Substitutions in a minibinder against a cupin domain-containing protein from Paracoccaceae

Target sequence: MTRMTTTITAIAMACLTVGAATGSEEETVTMLLNQTLAGMNGKEVNMVQVDVPAGFETERHLHPGHMFMYVLDGAVEIEVEGLPTVQLAAGEAVYEIPGIPMVGRNLSTTEGATLLIFALGDVGAPLELPAPE

Starting binder sequence: MKMTVDEALEVLEEMLEEAKEKGQVFAFKELESEDGRVLAVAIIPRDGKVKYFIFGDDEGEGKTASTKEELREVLEELLEA

In silico complex, binder last:
Amino acid sequence: MTRMTTTITAIAMACLTVGAATGSEEETVTMLLNQTLAGMNGKEVNMVQVDVPAGFETERHLHPGHMFMYVLDGAVEIEVEGLPTVQLAAGEAVYEIPGIPMVGRNLSTTEGATLLIFALGDVGAPLELPAPE
Amino acid sequence: MKMTVDEALEVLEEMLEEAKEKGQVFAFKELESEDGRVLAVAIIPRDGKVKYFIFGDDEGEGKTASTKEELREVLEELLEA
């Protein structure tokens, strides 16, 4: 009986290994919900909390599924290729369509930011992938 | 099992009221359509200007609605097809 073992304290069973692959030791991803949709075959929703350290910038990446981001605390900058850069403060949200390369940043040098992310995508798909060059 | 647009609007209104009461910033509900289901996602920003994103069972961008009139129009398109 080898369920997905949680190696991180207070961990949901889902694929937390993906968050560590973004190339920074600083972001923390916490799985809050993973739910298969009954009527939309092959689709699932994921809700995660992301804790973004001060000064952190992601690598250039994309999301295979639909991505909704809400800022719980702090502020972030979202740069999606081909679109104007968007700054989000606490209480604000953005939707991003699938497959467009992006970078996220916490521009504060002293304060972390907390994001709530709601993602709709194919069952088992990763929440993010490195963007092709 | 197909919902009418009026039934869907009532379900989404109840969903939104419940989410606000619980302090949730996202809410979602599956709605029955002719050929499958439609997923409605609500974003509830601090300023209270709720925005809906409505997804059918196929690929493509979600349809958006920021007013009850827009929400009805999107639901008519997706549920009454």

All structures and effects on binding described here are computed predictions, and none has been measured.

1. The first candidate carries the binder substitutions I44L+E61R. Strand residue I44 grazes target Y70, and loop residue E61 rests against target I97. The pair is predicted to be very harmful, and no reliable pose emerges. Altered branching on the strand or charge reversal in the loop could be responsible.

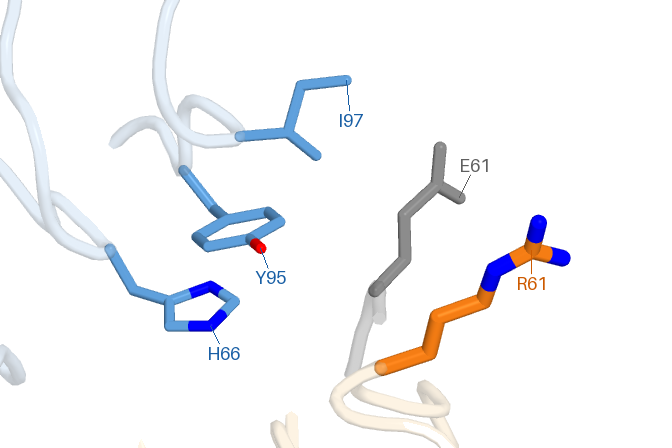
E61R near target H66, Y95 and I97, with the old side chain gray, the new one orange and target residues blue. Dashes in these pictures mark polar contacts in a single prediction; the text counts only contacts that most of the models share.

2. R46N replaces a second-strand arginine that packs against target G91 and shares a backbone hydrogen bond with it. The candidate comes out behind in the prediction, and its placement is uncertain. Asparagine has a low preference for strands and may hold this backbone less well.

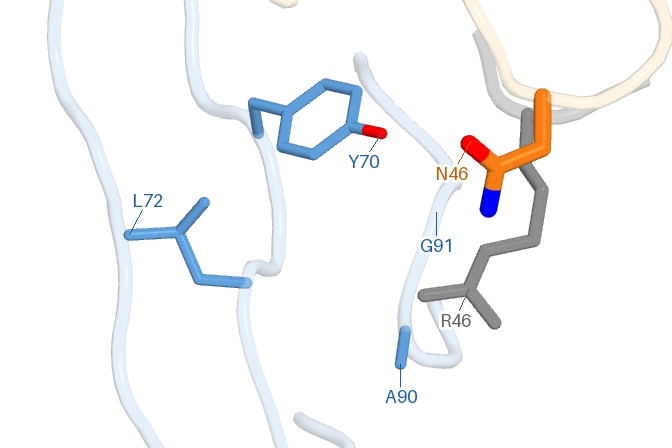
R46N near target Y70, L72, A90 and G91.

3. R37L+P45G alters the second strand, where R37 lies against target G39 and P45 brushes target Y70 and G91. Predicted binding diminishes sharply, leaving no dependable pose. Glycine may loosen a backbone that proline restrains, although the lost arginine could matter as much.

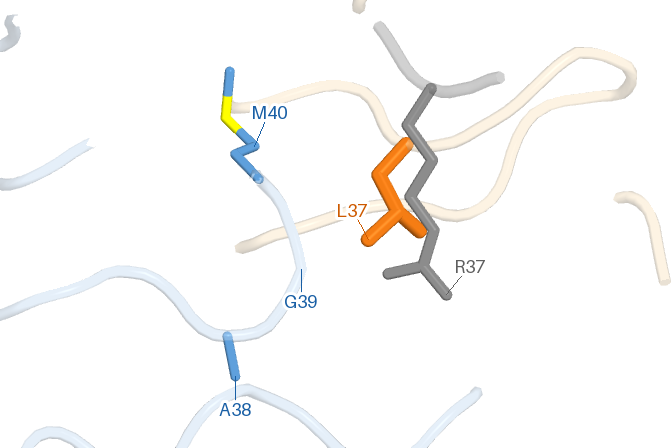
R37L near target A38, G39 and M40.

4. V41L enlarges a second-strand residue that packs against target F118. It is predicted to destabilize the complex, whose arrangement becomes uncertain. The compact, β-branched valine may suit this strand better than leucine.

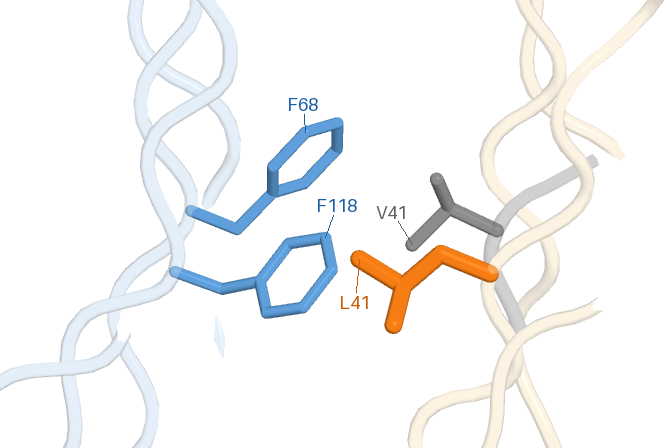
V41L near target F68 and F118.

5. G62T adds a side chain to a loop residue in marginal contact with target H66 and Y95. The substitution is predicted to be harmless but brings no gain, and is not kept. Threonine makes the same faint contacts, suggesting that there is room here but little to grip.

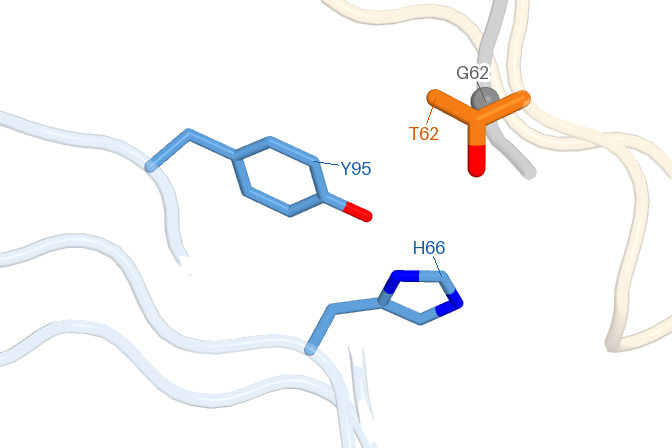
G62T near target H66 and Y95.

6. R46H+F55V changes the arginine paired with target G91 and a third-strand phenylalanine that contacts target H66, F68, Y95 and L120. The candidate comes out far ahead in the prediction and replaces the starting design as the running best. V55 keeps those partners except Y95, while H46 has no persistent contact. The pose shifts: binder F26 leaves target L116 and F118 for L32 and L33, and binder R37 reaches target M40. The smaller valine may let the binder's sheet settle differently, but neither substitution is tested alone.

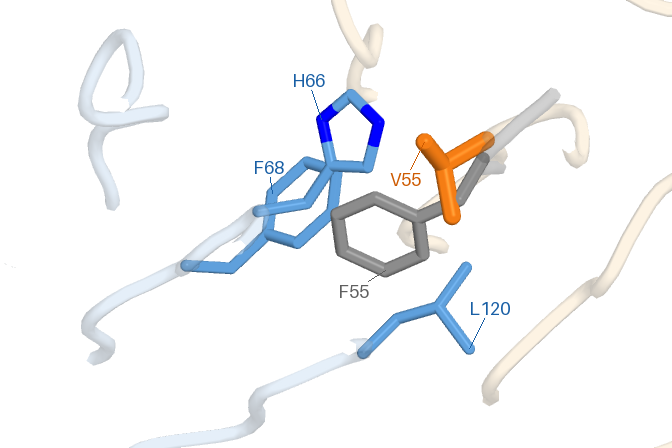
F55V near target H66, F68 and L120.

7. F28N+E30D modifies the first strand. F28 packs against target L33 and V45, while E30 lies along target L37 and G39 and hydrogen-bonds to the backbone of A38 and G39. A large loss of binding is predicted, with no reliable pose. Asparagine probably covers the hydrophobic patch poorly, and aspartate may be too short to reach the target backbone.

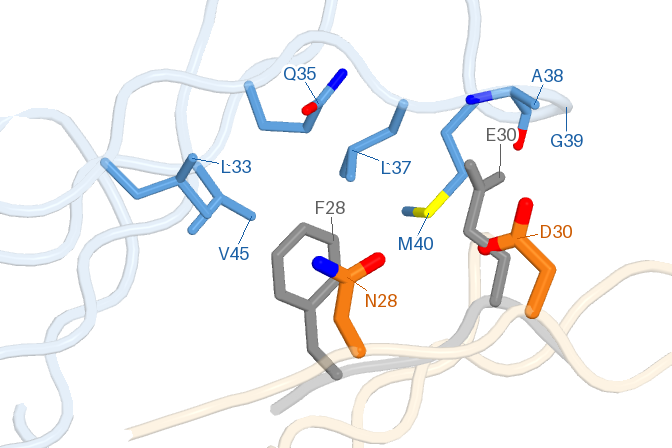
F28N+E30D near target L33, L37, A38, G39 and V45.

8. In F26H+I43L, loop residue F26 starts against target L32, L33 and M47, and strand residue I43 against target Y70 and L116. The pair is predicted to destabilize the complex severely, and the binder cannot be placed with confidence. Polar histidine seems a poor match for leucine and methionine, though the reshaped side chain at 43 may contribute.

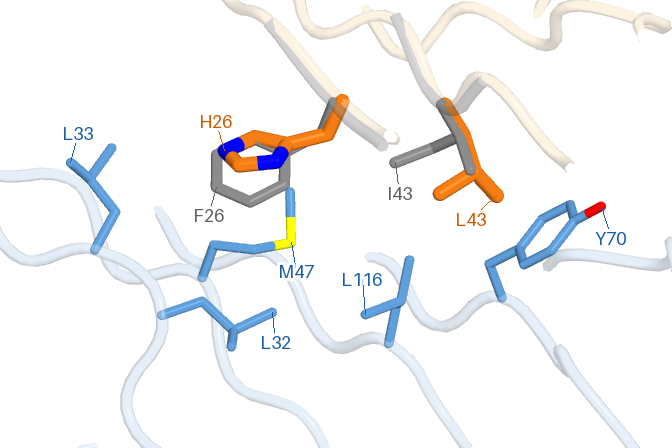
F26H+I43L near target L32, L33, M47, Y70 and L116.

9. E30T+R37E+V41L changes the glutamate bonded to the backbone of target A38 and G39, the arginine against target G39 and M40, and the valine against target F118. This candidate falls far behind in the prediction. E37 and L41 retain their predecessors' partners, but T30 touches only target L37. Binder F26 also loses target L32, and binder F28 loses target V45. The missing backbone hydrogen bonds are a plausible cause, although V41L was already unfavorable alone in an earlier design.

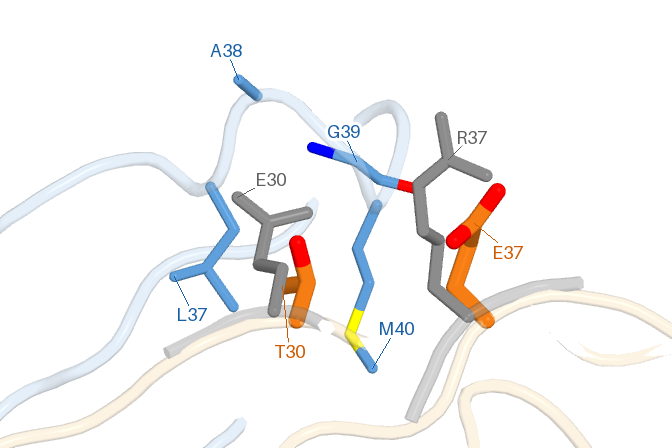
E30T+R37E near target L37, A38, G39 and M40.

10. E21Q+F26L+V55N involves a helix residue without lasting target contact, the ring against target L32, L33 and M47, and the valine against target H66, F68 and L120. The combination is predicted to be very harmful and yields no trustworthy pose. Leucine may underfill the first patch, and asparagine would bring a polar amide into the largely hydrophobic second one.

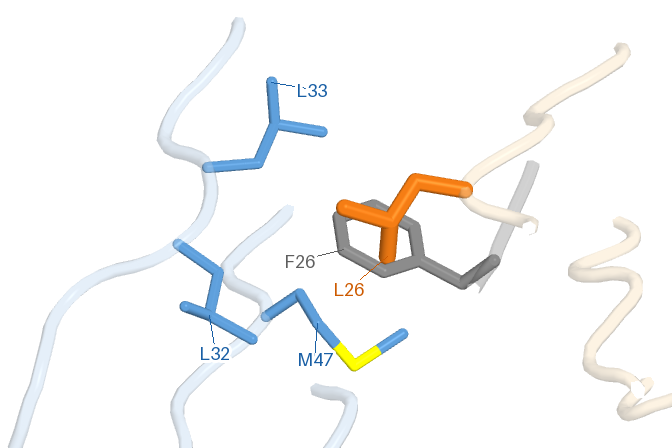
F26L near target L32, L33 and M47.

11. E30P+I54Y replaces the glutamate that hydrogen-bonds to the backbone of target A38 and G39, and a third-strand isoleucine that skims target F68. Predicted binding drops steeply, and the pose is unresolved. Proline cannot supply those side-chain hydrogen bonds and may distort the strand, while the bulkier tyrosine could add strain.

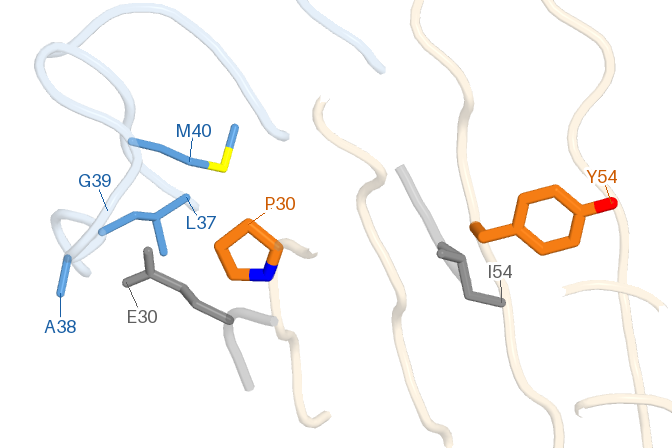
E30P+I54Y with target L37, A38, G39 and M40.

12. V25L lengthens a loop residue that has no steady target contact in the running best. It is predicted to boost binding and is carried forward. L25 packs against target L72 and L116, so the extra carbon probably brings a hydrophobic patch within reach.

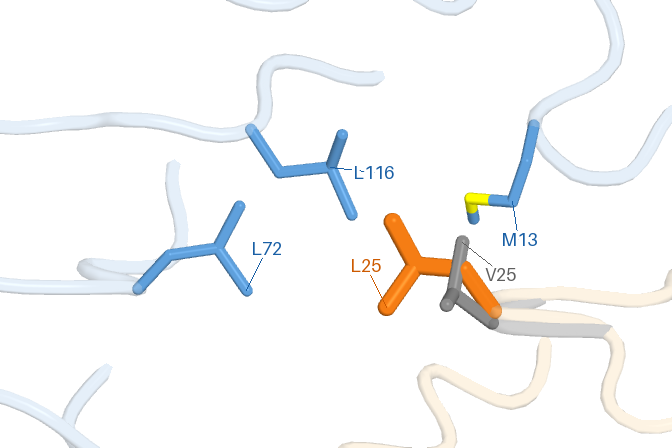
V25L near target M13, L72 and L116.

13. K51M+G56A+G60P affects the third strand and the following loop. K51 packs against target Y70 and A93, G56 grazes target H66 and L120, and G60 grazes target H66 and Y95. Together the substitutions are predicted to stabilize the complex, making this the running best. M51 and P60 keep the earlier partners, and A56 brushes target M40. In a shifted pose, binder F28, E30 and V38 gain target F118, A38 and G39, respectively, while binder R37 loses target G39 and M40 and binder L39 loses target F118. Methionine may offer lysine's packing without its charge, and replacing two glycines may stiffen the backbone, but these effects are not separated.

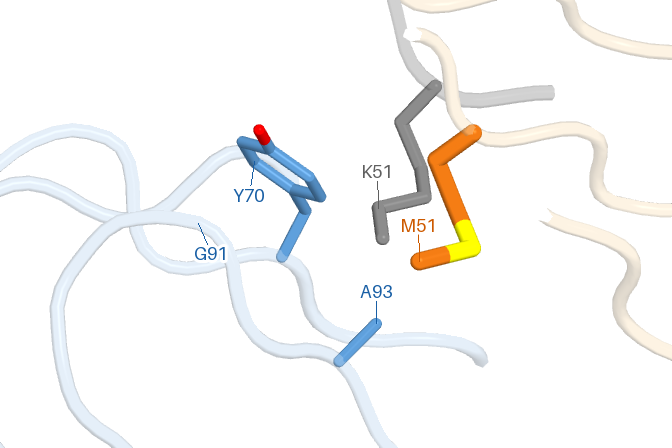
K51M near target Y70, G91 and A93.

14. K22N changes a first-helix lysine with no persistent target contact. The prediction puts it far behind. N22 also lacks steady contact, yet the pose shifts: binder F28 loses target L37 and F118, while binder R37 regains target G39 and M40. Local contacts do not explain this, though asparagine's weak helix preference could act indirectly.

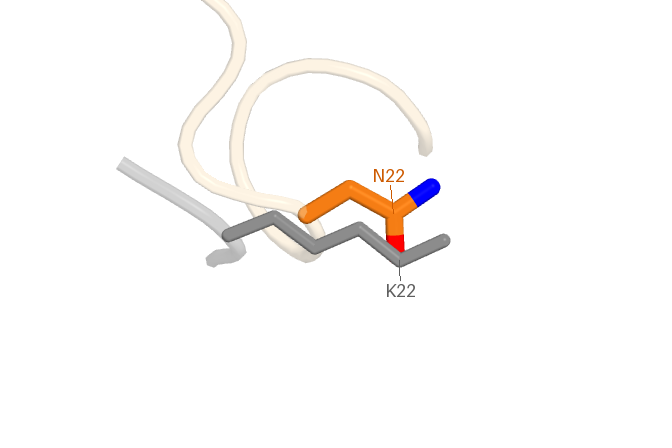
K22N, with no target residue close enough to be drawn.

15. L39I alters the branching of a second-strand residue that now only grazes target M40. The substitution is predicted to be harmful. I39 nevertheless packs against target L37, M40 and F118, and binder K29 picks up target M4. These added contacts leave the loss unexplained.

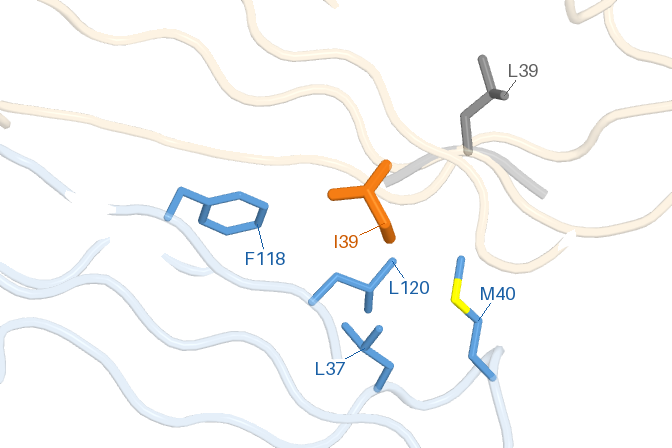
L39I near target L37, M40, F118 and L120.

16. F26H+E30K changes the ring against target L32, L33 and M47 and the glutamate bonded to the backbone of target A38 and G39. It is predicted to diminish binding greatly. The binder adopts a different pose, with H26 against target L129 and P132 and K30 lacking a steady partner. Two anchors are probably lost at once, since histidine is more polar than phenylalanine and lysine cannot accept hydrogen bonds from backbone amides.

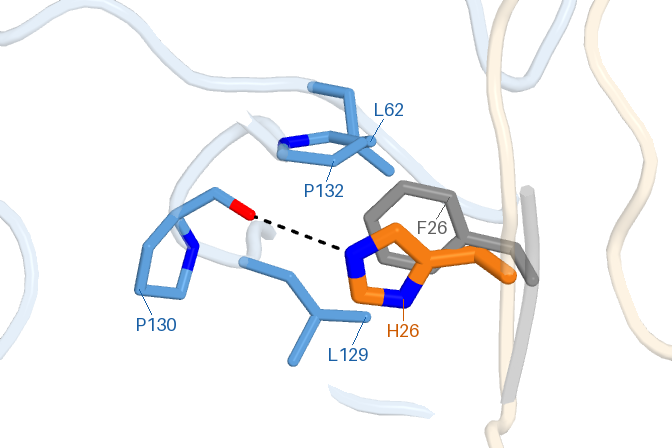
F26H near target L62, L129, P130 and P132.

17. L25P+E61H changes two loop residues, the leucine against target L72 and L116 and the glutamate against target Y95 and I97. The prediction is essentially unchanged, and the running best stands. P25 only skims target L116, while H61 keeps both partners. Either both changes matter little here, or histidine offsets the lost leucine packing.

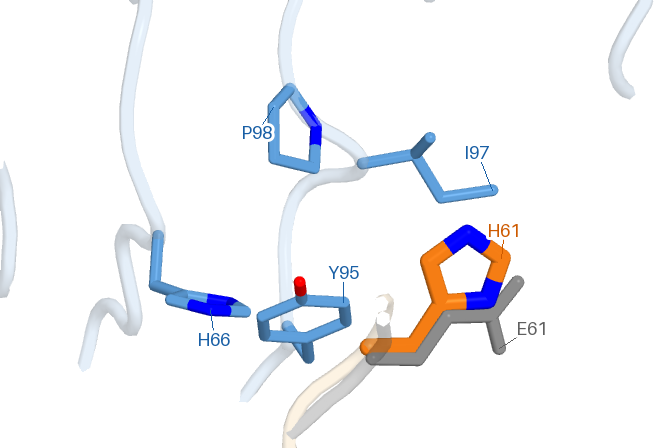
E61H near target H66, Y95, I97 and P98.

18. F26Y+F53L+K63V involves F26, against target L32, L33 and M47; third-strand F53, against target F68, Y70, A93 and F118; and fourth-strand K63, which brushes target F68. The candidate comes out about level in the prediction and is not adopted. Y26 preserves its patch, L53 retains only target F68 and F118, and V63 remains marginal, while binder A42 gains target M47. A large ring at 26 and a hydrophobic side chain at 53 appear sufficient in this combination.

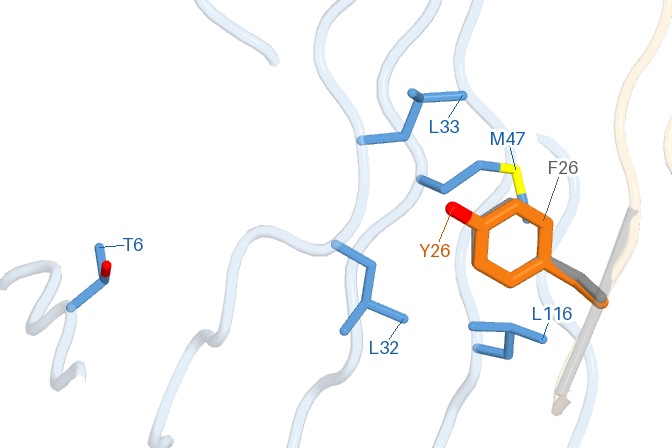
F26Y near target L32, L33, M47 and L116.

19. L39F puts a ring in place of the leucine that lightly touches target M40. It is predicted to destabilize the complex strongly. F39 contacts target L37, M40, V45, F118 and L120, but the pose shifts and binder F28 loses target L37, V45 and F118. The new ring appears to displace the existing one from the same patch.

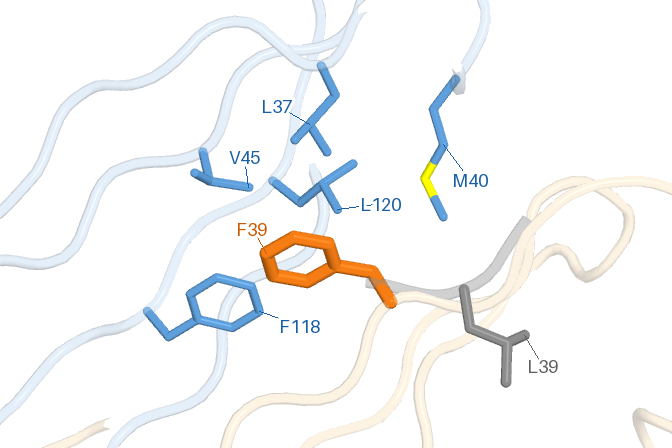
L39F near target L37, M40, V45, F118 and L120.

The best design overall is candidate 13, which carries V25L+R46H+K51M+F55V+G56A+G60P. It comes out far ahead of the starting design in the prediction, with a confidently modelled interface.

Final binder sequence: MKMTVDEALEVLEEMLEEAKEKGQLFAFKELESEDGRVLAVAIIPHDGKVMYFIVADDEPEGKTASTKEELREVLEELLEA

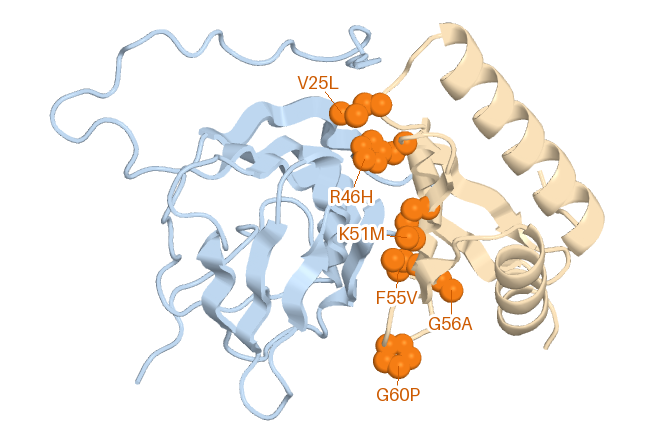
The final complex, with the target pale blue, the binder pale orange and side chains that differ from the start as orange spheres.

The predictions favor a binder that covers the target's hydrophobic strands with well-fitted nonpolar side chains. Binder position 26 suits phenylalanine, or apparently tyrosine, against target L32, L33 and M47, and position 28 suits phenylalanine against target L33, L37, V45 and F118. Glutamate at 30 hydrogen-bonds to the backbone of target A38 and G39. Every candidate replacing it does much worse, though all carry other substitutions.

Across the rest of the surface, the predictions favor leucine over valine at binder position 25, beside target L72 and L116. The best design also uses methionine at 51 against target Y70 and A93, a hydrophobic residue at 53 against target F68 and F118, and compact valine at 55 against target H66, F68 and L120. Binder H46 ends up hydrogen-bonded to target Y70 and the backbone of L72.

The predictions disfavor small or polar replacements at binder positions 26 and 28, asparagine at 22, 46 or 55, and leucine at 41, although the evidence for 26, 28 and 55 comes from combined substitutions. Isoleucine and phenylalanine at 39 are also best avoided: both touch more of the target than leucine does, yet both diminish predicted binding.